The starting design is a nanobody that rests its CDR1 and CDR3 loops against the peptidase C39 domain of FapD, a probable functional amyloid protease from Pseudomonas fluorescens. All structures here are predicted, and the binding outcomes are computed from them rather than measured.

Target sequence: QKTDFSCGAAALATILRQAYWLDVDEEHVIKGMLVNADQDLVRTQGFSMLDMKRYLESIGMRARGYKIGPDTLLTVKIPVVVLVEIRGYKHFVVMQRAEKDWVYIGDPVLGNKRLSRDDFLAGWNGIVFAV

Starting design: QVQLVESGGALVQPGGSLRLSCAASGYTFSIFPMRWYRQAPGKEREWVAGIRAGDSSTKYEDSVKGRFTISRDDARNTVYLQMNSLKPEDTAVYYCAKPEYFGGRILRKYWGQGTQVTVSS

Co-folded model of the target and the binder:
């Protein structure tokens, strides 16, 4: 998924710029993630959360994935990267907050939007990636 | 490992000038903002000046505006603090810092050993 391989990088660049005011953009993140990535796998499946973690550690940041339940999602007070499947398409997005009925996301391609809680949970693997 | 090494502190007369340096290693210096802090005897460490990456925009604590200038050299992984018109109240140990970010906040700061600036007649 060629256009999809950059959505993880775009989500990271968004957090790094907006939360921490780092001087990075999507291209910087893509280049950094490619240094140690399995490039055949990236070409066919896009970047993974492990690729994102390796990159962040290489620049001096900390990153961690957490498996959490739906009730714990309501307690997440920080922006995190999540992988959400909608209509068979997996997409890395920034989850900005979760409320009882709605989950608010920043989509690197489509901008800010919201999903119903049920739609989000149906397409989500239970992992939040904190930066 | 993140390492920060401050240097350039000295004893100077009021009205004098000093240039402090902070050499950084162990991370991608060029994308991070950098800050100077100082700690006078018996007081808490306080922020003095900051410089962003990229556009190198700067901010200063009010008491040093117009007298201190922060700058950076990304090729040498070094941040500087040029201090002019020094006053006795500028006497302090000066530190540079690199924050450790996580979860939308600063978890802790990495500090150097500090460099002593003494302004005395």
């Amino acid at each position: 998924q060629k256009t999809d391989f950059s959505c993880g990088a775009a989500a990271l660049a968004t957090i790094l710029r907006q939360a921490y005011w780092l001087d990075v953009d999507e291209e910087h993140v893509i280049k950094g993630m490619l240094v140690n990535a399995d490039q055949d796998l990236v070409r066919t499946q896009g970047f993974s959360m492990l690729d994102m973690k390796r990159y962040l550690e290489s620049i001096g940041m900390r990153a961690r994935g957490y498996k959490i339940g739906p009730d714990t999602l309501l307690t997440v007070k920080i922006p995190v990267v999540v992988l959400v499947e909608i209509r068979g398409y997996k997409h890395f997005v920034v989850m900005q907050r979760a409320e009882k009925d709605w989950v608010y996301i920043g989509d690197p391609v489509l901008g800010n939007k919201r999903l119903s809680r049920d739609d989000f949970l149906a397409g989500w693997n239970g992992i939040v990636f904190a930066v | 490992q993140v390492q920060l090494v401050e240097s350039g502190g000295a004893l100077v007369q009021p009205g004098g000038s000093l240039r402090l340096s902070c050499a950084a290693s162990g991370y991608t210096f060029s994308i991070f903002p950098m800050r100077w802090y100082r700690q006078a005897p018996g007081k808490e460490r306080e922020w003095v000046a900051g410089i962003r990456a990229g556009d190198s925009s700067t901010k200063y604590e009010d008491s040093v505006k117009g007298r201190f200038t922060i700058s950076r050299d990304d090729a040498r992984n070094t941040v500087y603090l040029q201090m002019n018109s020094l006053k006795p109240e500028d006497t302090a140990v000066y530190y540079c810092a690199k924050p450790e970010y996580f979860g939308g906040r600063i978890l802790r700061k990495y500090w150097g050993q500090g460099t002593q600036v003494t302004v005395s007649s």

Numbering runs sequentially along each chain, without an antibody scheme. In CDR1, Thr28, Ile31 and Phe32 cover a largely hydrophobic patch that includes target Leu22, Val24, Ile59 and Met61. In CDR3, Glu100, Phe102 and Leu107 gather around target Arg62, while the backbones of Gly103 and Gly104 hydrogen-bond to target Tyr20.

According to the prediction, Glu100Asp makes the binder far better at holding the target. Both acids form a salt bridge with target Arg62, so the contacts alone do not explain the gain, although the shorter aspartate may hold the charge in a better position. This mutant becomes the current lead.

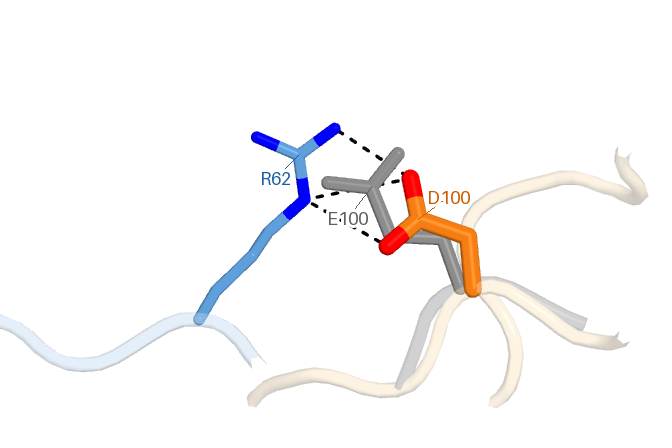
Glu100Asp beside target Arg62, with the old side chain in gray, the new one in orange and target residues in blue. Dashes in these pictures mark polar contacts in a single prediction; a bond that most other predictions lack is treated as absent in the text.

For the Leu107Glu mutant, predicted affinity falls relative to the current lead. Leucine packs against target Arg62, whereas glutamate forms a salt bridge with it, and binder Arg52 loses its contact with target Trp21. A second acid for an already paired arginine may not repay the lost packing, and Leu107 stays.

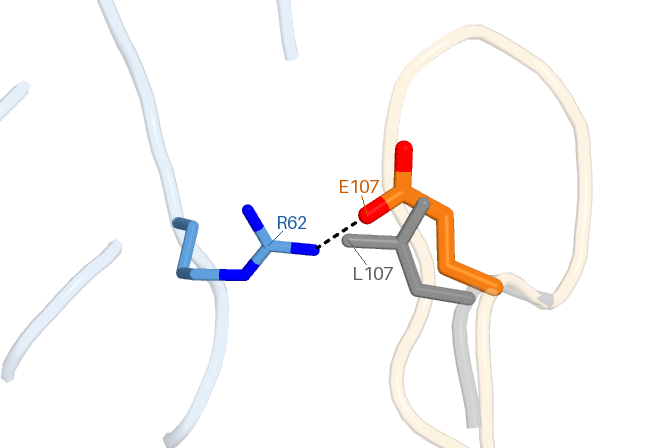
Leu107Glu beside target Arg62.

If Thr28Leu is made, binding is expected to be comparable. Either residue lies against target Ile59 and shares a main-chain hydrogen bond with it, an interaction that needs no particular side chain. Added packing of binder Ile31 and Phe32 against target Leu22 and Ile59, respectively, brings no clear benefit, so Thr28 is retained.

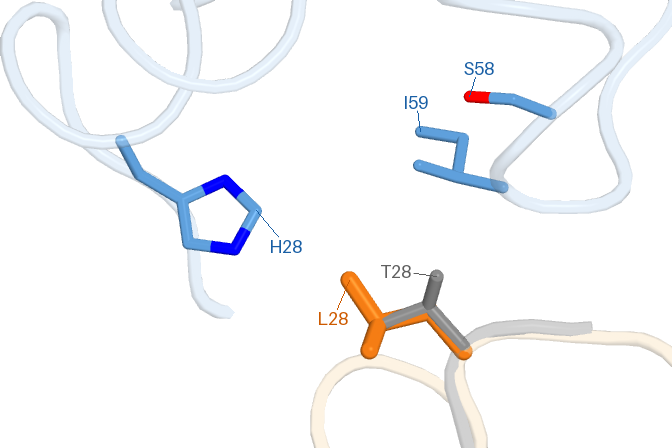
Thr28Leu with target His28, Ser58 and Ile59.

Ile31Arg is predicted to make the binder far worse at holding the target. Isoleucine contacts target Asp23, Val24 and Ile59, and its backbone bonds to that of Asp23. The mutant cannot be placed reliably, perhaps because a long, charged side chain suits the two aliphatic partners poorly.

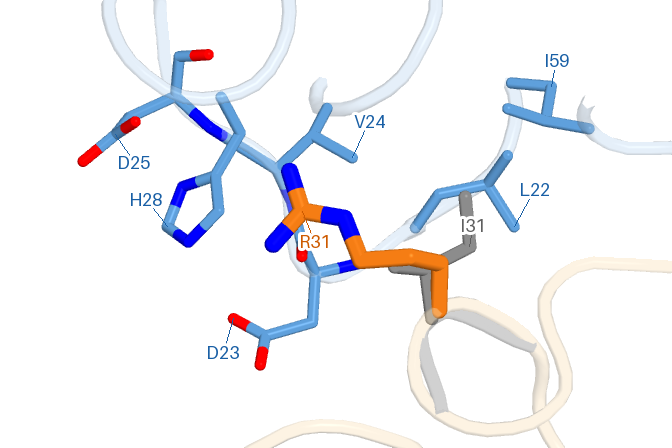
Ile31Arg laid onto the current lead's pose, with target Leu22, Asp23, Val24 and Ile59.

For the double mutant Gly103Leu and Arg105Tyr, computed affinity falls sharply. In the current lead, the Gly103 backbone hydrogen-bonds to target Tyr20 and Val131, while binder Arg105 only grazes that tyrosine. No dependable pose emerges for the mutant. Added bulk may disturb the loop, but neither mutation can be blamed separately.

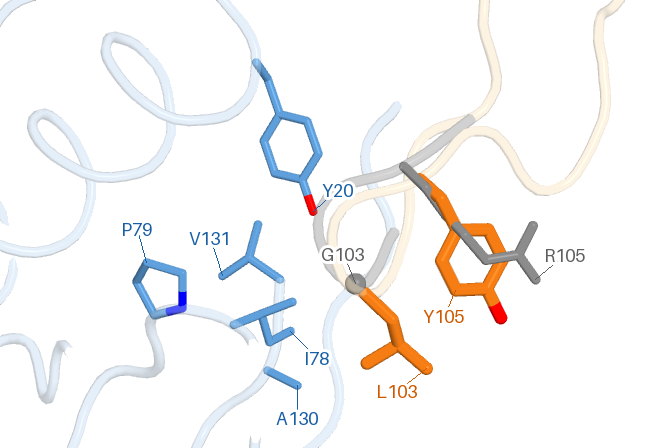
Gly103Leu and Arg105Tyr with target Tyr20, Ile78, Pro79, Ala130 and Val131.

With Gly104Ala, binding is expected to be much poorer. The glycine makes a backbone hydrogen bond to target Tyr20, and adding just a methyl group leaves the complex uncertain. The loop may need a conformation, or a closeness of approach, that only glycine readily allows.

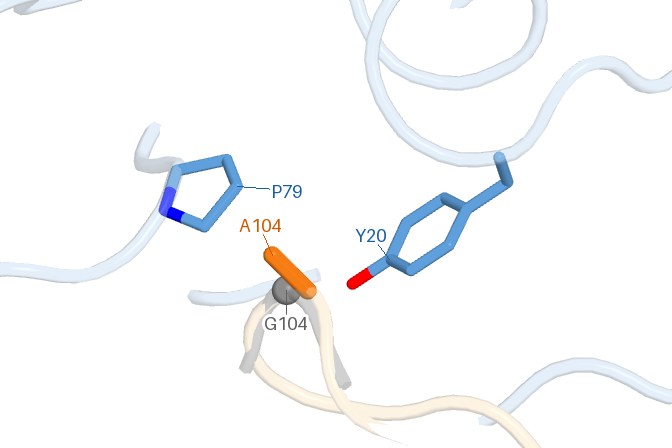
Gly104Ala with target Tyr20 and Pro79.

In the prediction, Phe32Glu greatly weakens the binder's hold. The phenyl ring rests on target Leu22 and Met61, whereas the mutant has no well-defined placement. Glutamate presumably gives up that hydrophobic packing and would be costly to strip of water against such nonpolar partners.

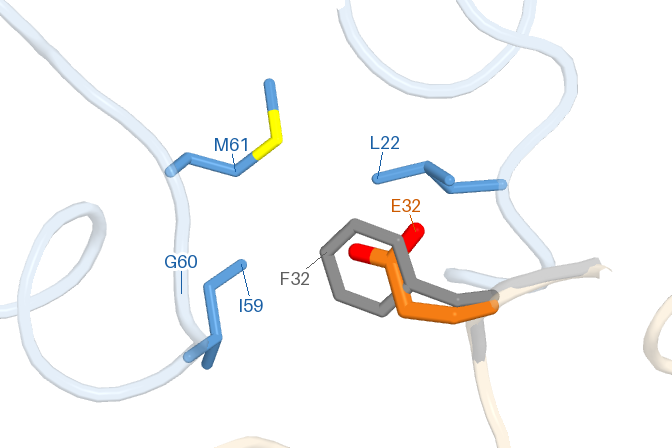
Phe32Glu laid onto the current lead's pose, with target Leu22, Ile59, Gly60 and Met61.

For the Tyr27Arg mutant, modelled affinity drops steeply. This CDR1 tyrosine only brushes target Ile59 and Gly60, yet with arginine no convincing complex is found. Such light contact does not account for so large a loss.

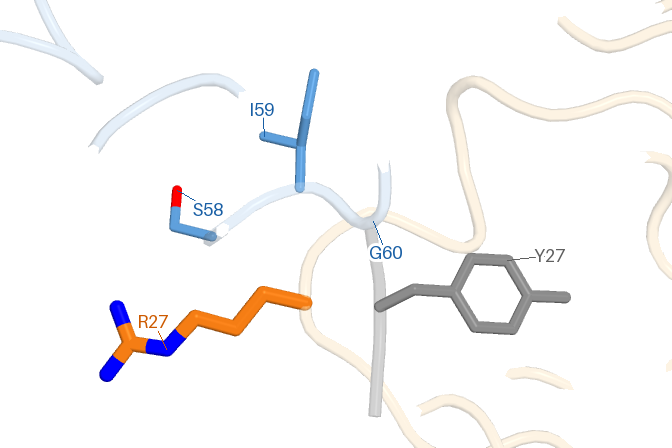
Tyr27Arg laid onto the current lead's pose, with target Ser58, Ile59 and Gly60.

If Tyr27Ile is made instead, predicted binding is also far poorer. An uncharged side chain near target Ile59 and Gly60 leaves the pose uncertain too, so charge alone is an unlikely explanation at this position. The tyrosine may instead support the shape of CDR1.

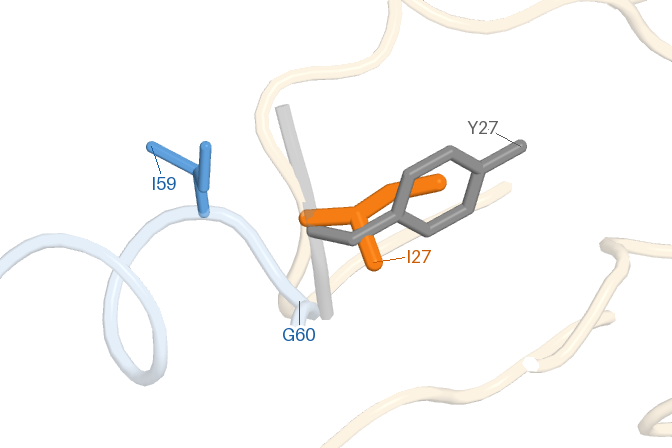
Tyr27Ile with target Ile59 and Gly60.

Together, Tyr27Met and Thr28His are predicted to make the binder far worse at holding the target. Without a reliable pose, the fate of the hydrogen bond and packing between binder Thr28 and target Ile59 is unknown. The result fits the other Tyr27 replacements, although the histidine may contribute.

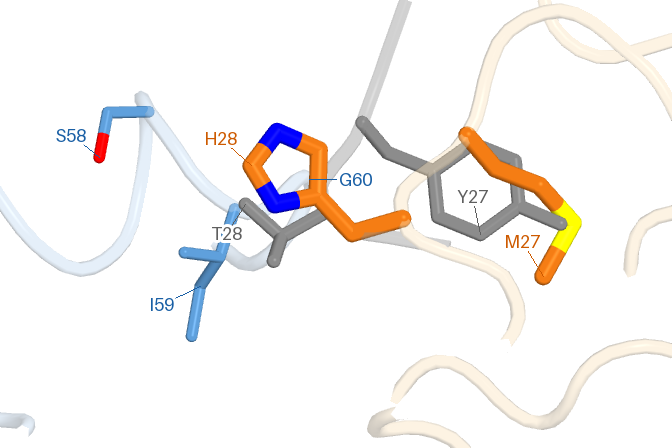
Tyr27Met and Thr28His with target Ser58, Ile59 and Gly60.

For the Asp100Trp mutant, computed affinity falls far below that of the current lead. Tryptophan cannot reproduce the aspartate's salt bridge to target Arg62, and the binder's position becomes doubtful. Lost charge pairing and added bulk are both plausible causes.

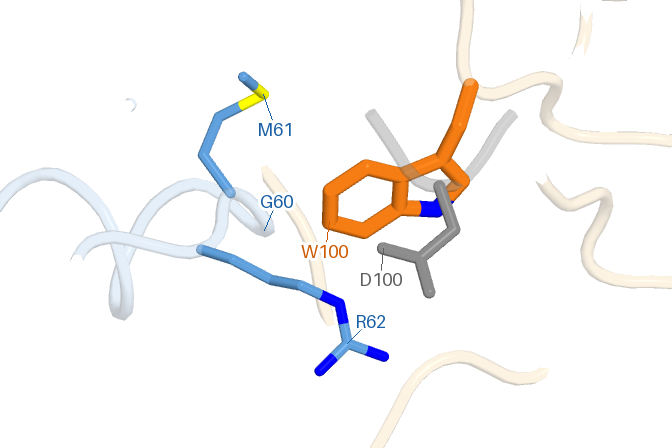
Asp100Trp laid onto the current lead's pose, with target Gly60, Met61 and Arg62.

If Phe102Tyr is made, binding is expected to be much weaker. Phenylalanine nestles against target Arg62, Ala63, Ala130 and Val131, while the tyrosine mutant yields no trustworthy pose. The only difference is a hydroxyl group, which may lack either room or a hydrogen-bonding partner.

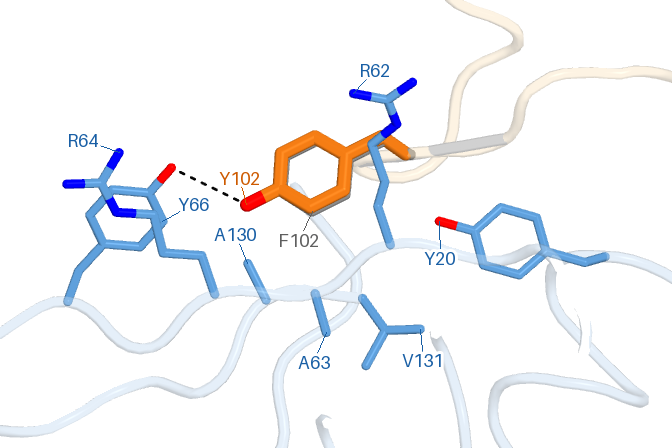
Phe102Tyr among target residues including Arg62, Ala63, Ala130 and Val131.

According to the prediction, Arg108Gly leaves the binder no better or worse at holding the target. Glycine removes a positive charge near target Arg62 and makes no persistent contact of its own. The repulsion may be mild, or its relief offset by extra flexibility. The current lead still carries only Glu100Asp.

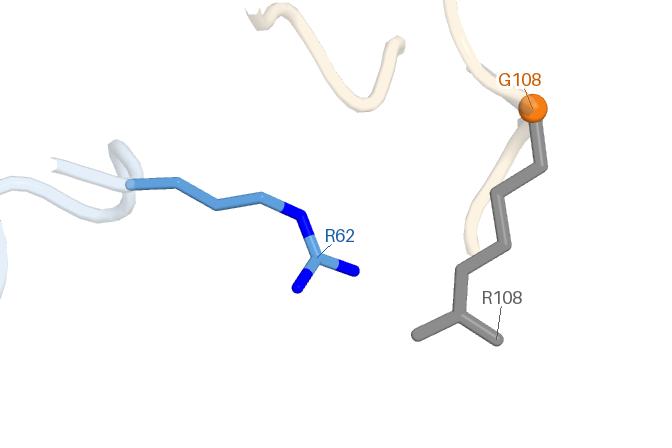
Arg108Gly beside target Arg62.

For the double mutant Ser56Arg and Gly103Val, predicted affinity rises. Position 56, in CDR2, has no lasting target contact before or after. Val103 has none either, giving up the glycine's hydrogen bonds to target Tyr20 and Val131, and the binder shifts. Its Ile31 gains packing with target Leu22, and its Pro33 with target Trp21 and Leu22. Meanwhile, binder Ile31 and Tyr101 stop packing against target Asp23 and Tyr20, respectively, and binder Lys98 loses a hydrogen bond to the backbone of target Gly60.

The gain may come from this new seating, but it cannot be assigned to either mutation alone. Glycine is evidently not indispensable at position 103, and both mutations pass into the current lead.

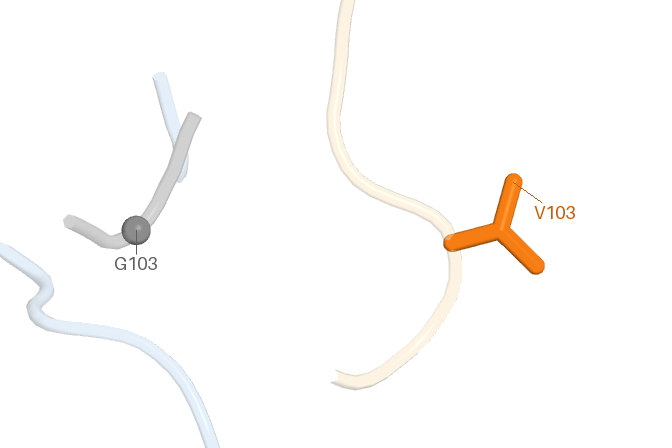
Gly103Val with the old binder laid onto the new pose and no target residue near enough to draw.

If Gly104Asp is then made, binding is expected to be far poorer. In the shifted pose the glycine only skims target Ile78, yet the aspartate mutant cannot be positioned with confidence. Taken with the alanine result, this suggests that Gly104 matters for loop geometry, and it is kept.

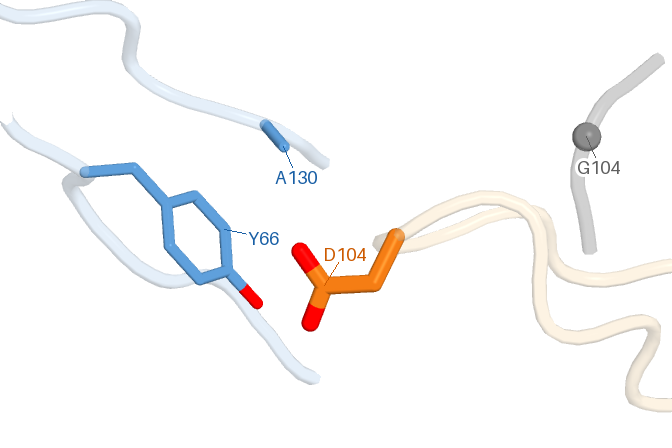
Gly104Asp laid onto the current lead's pose, with target Tyr66 and Ala130.

Lys109Phe is predicted to make the binder better at holding the target. The lysine has no consistent target partner, whereas phenylalanine packs against target Trp21, whose broad indole ring plausibly suits an aromatic neighbour. Binder Arg35 also gains contact with that tryptophan, and binder Phe102 with target Pro79. The mutation is carried forward.

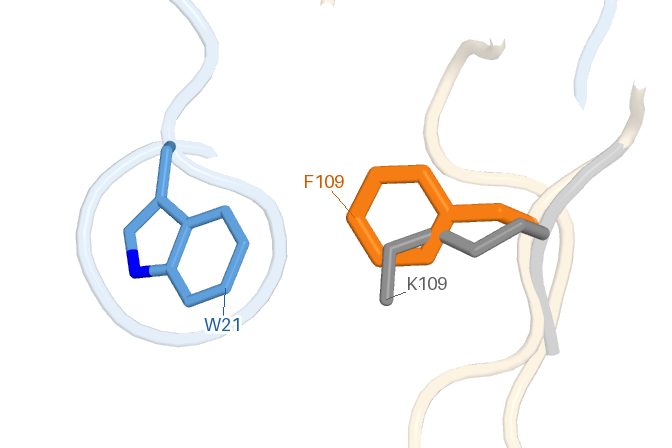
Lys109Phe beside target Trp21.

The best design overall combines Ser56Arg, Glu100Asp, Gly103Val and Lys109Phe. Its interface is modelled with confidence, and its predicted binding is far better than that of the starting design.

Final design: QVQLVESGGALVQPGGSLRLSCAASGYTFSIFPMRWYRQAPGKEREWVAGIRAGDRSTKYEDSVKGRFTISRDDARNTVYLQMNSLKPEDTAVYYCAKPDYFVGRILRFYWGQGTQVTVSS

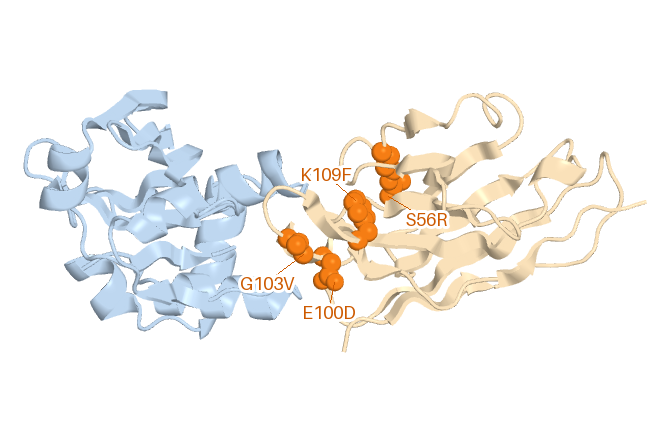
The final complex, with the target in pale blue, the binder in pale orange and side chains that differ from the start as orange spheres.

Against this target, the predictions favor hydrophobic coverage alongside a well-placed salt bridge. In CDR1, they favor nonpolar Ile31 and Phe32 over target Leu22, Val24, Ile59 and Met61, with backbone hydrogen bonds from binder positions 28 and 31; position 28 accepts threonine or leucine. In CDR3, they favor a short acid at 100 for target Arg62 and phenylalanine at 102, which finally lies against target Ala19, Tyr20, Ile78 and Pro79. An aromatic ring at 109 joins binder Pro33, Arg35 and Leu107 around target Trp21.

They disfavor charged replacements at binder positions 31, 32 and 107, tryptophan at 100 and, at least in the earlier pose, tyrosine at 102. They also favor preserving binder Tyr27 and Gly104, where even light target contact goes with a large predicted cost for every replacement tried.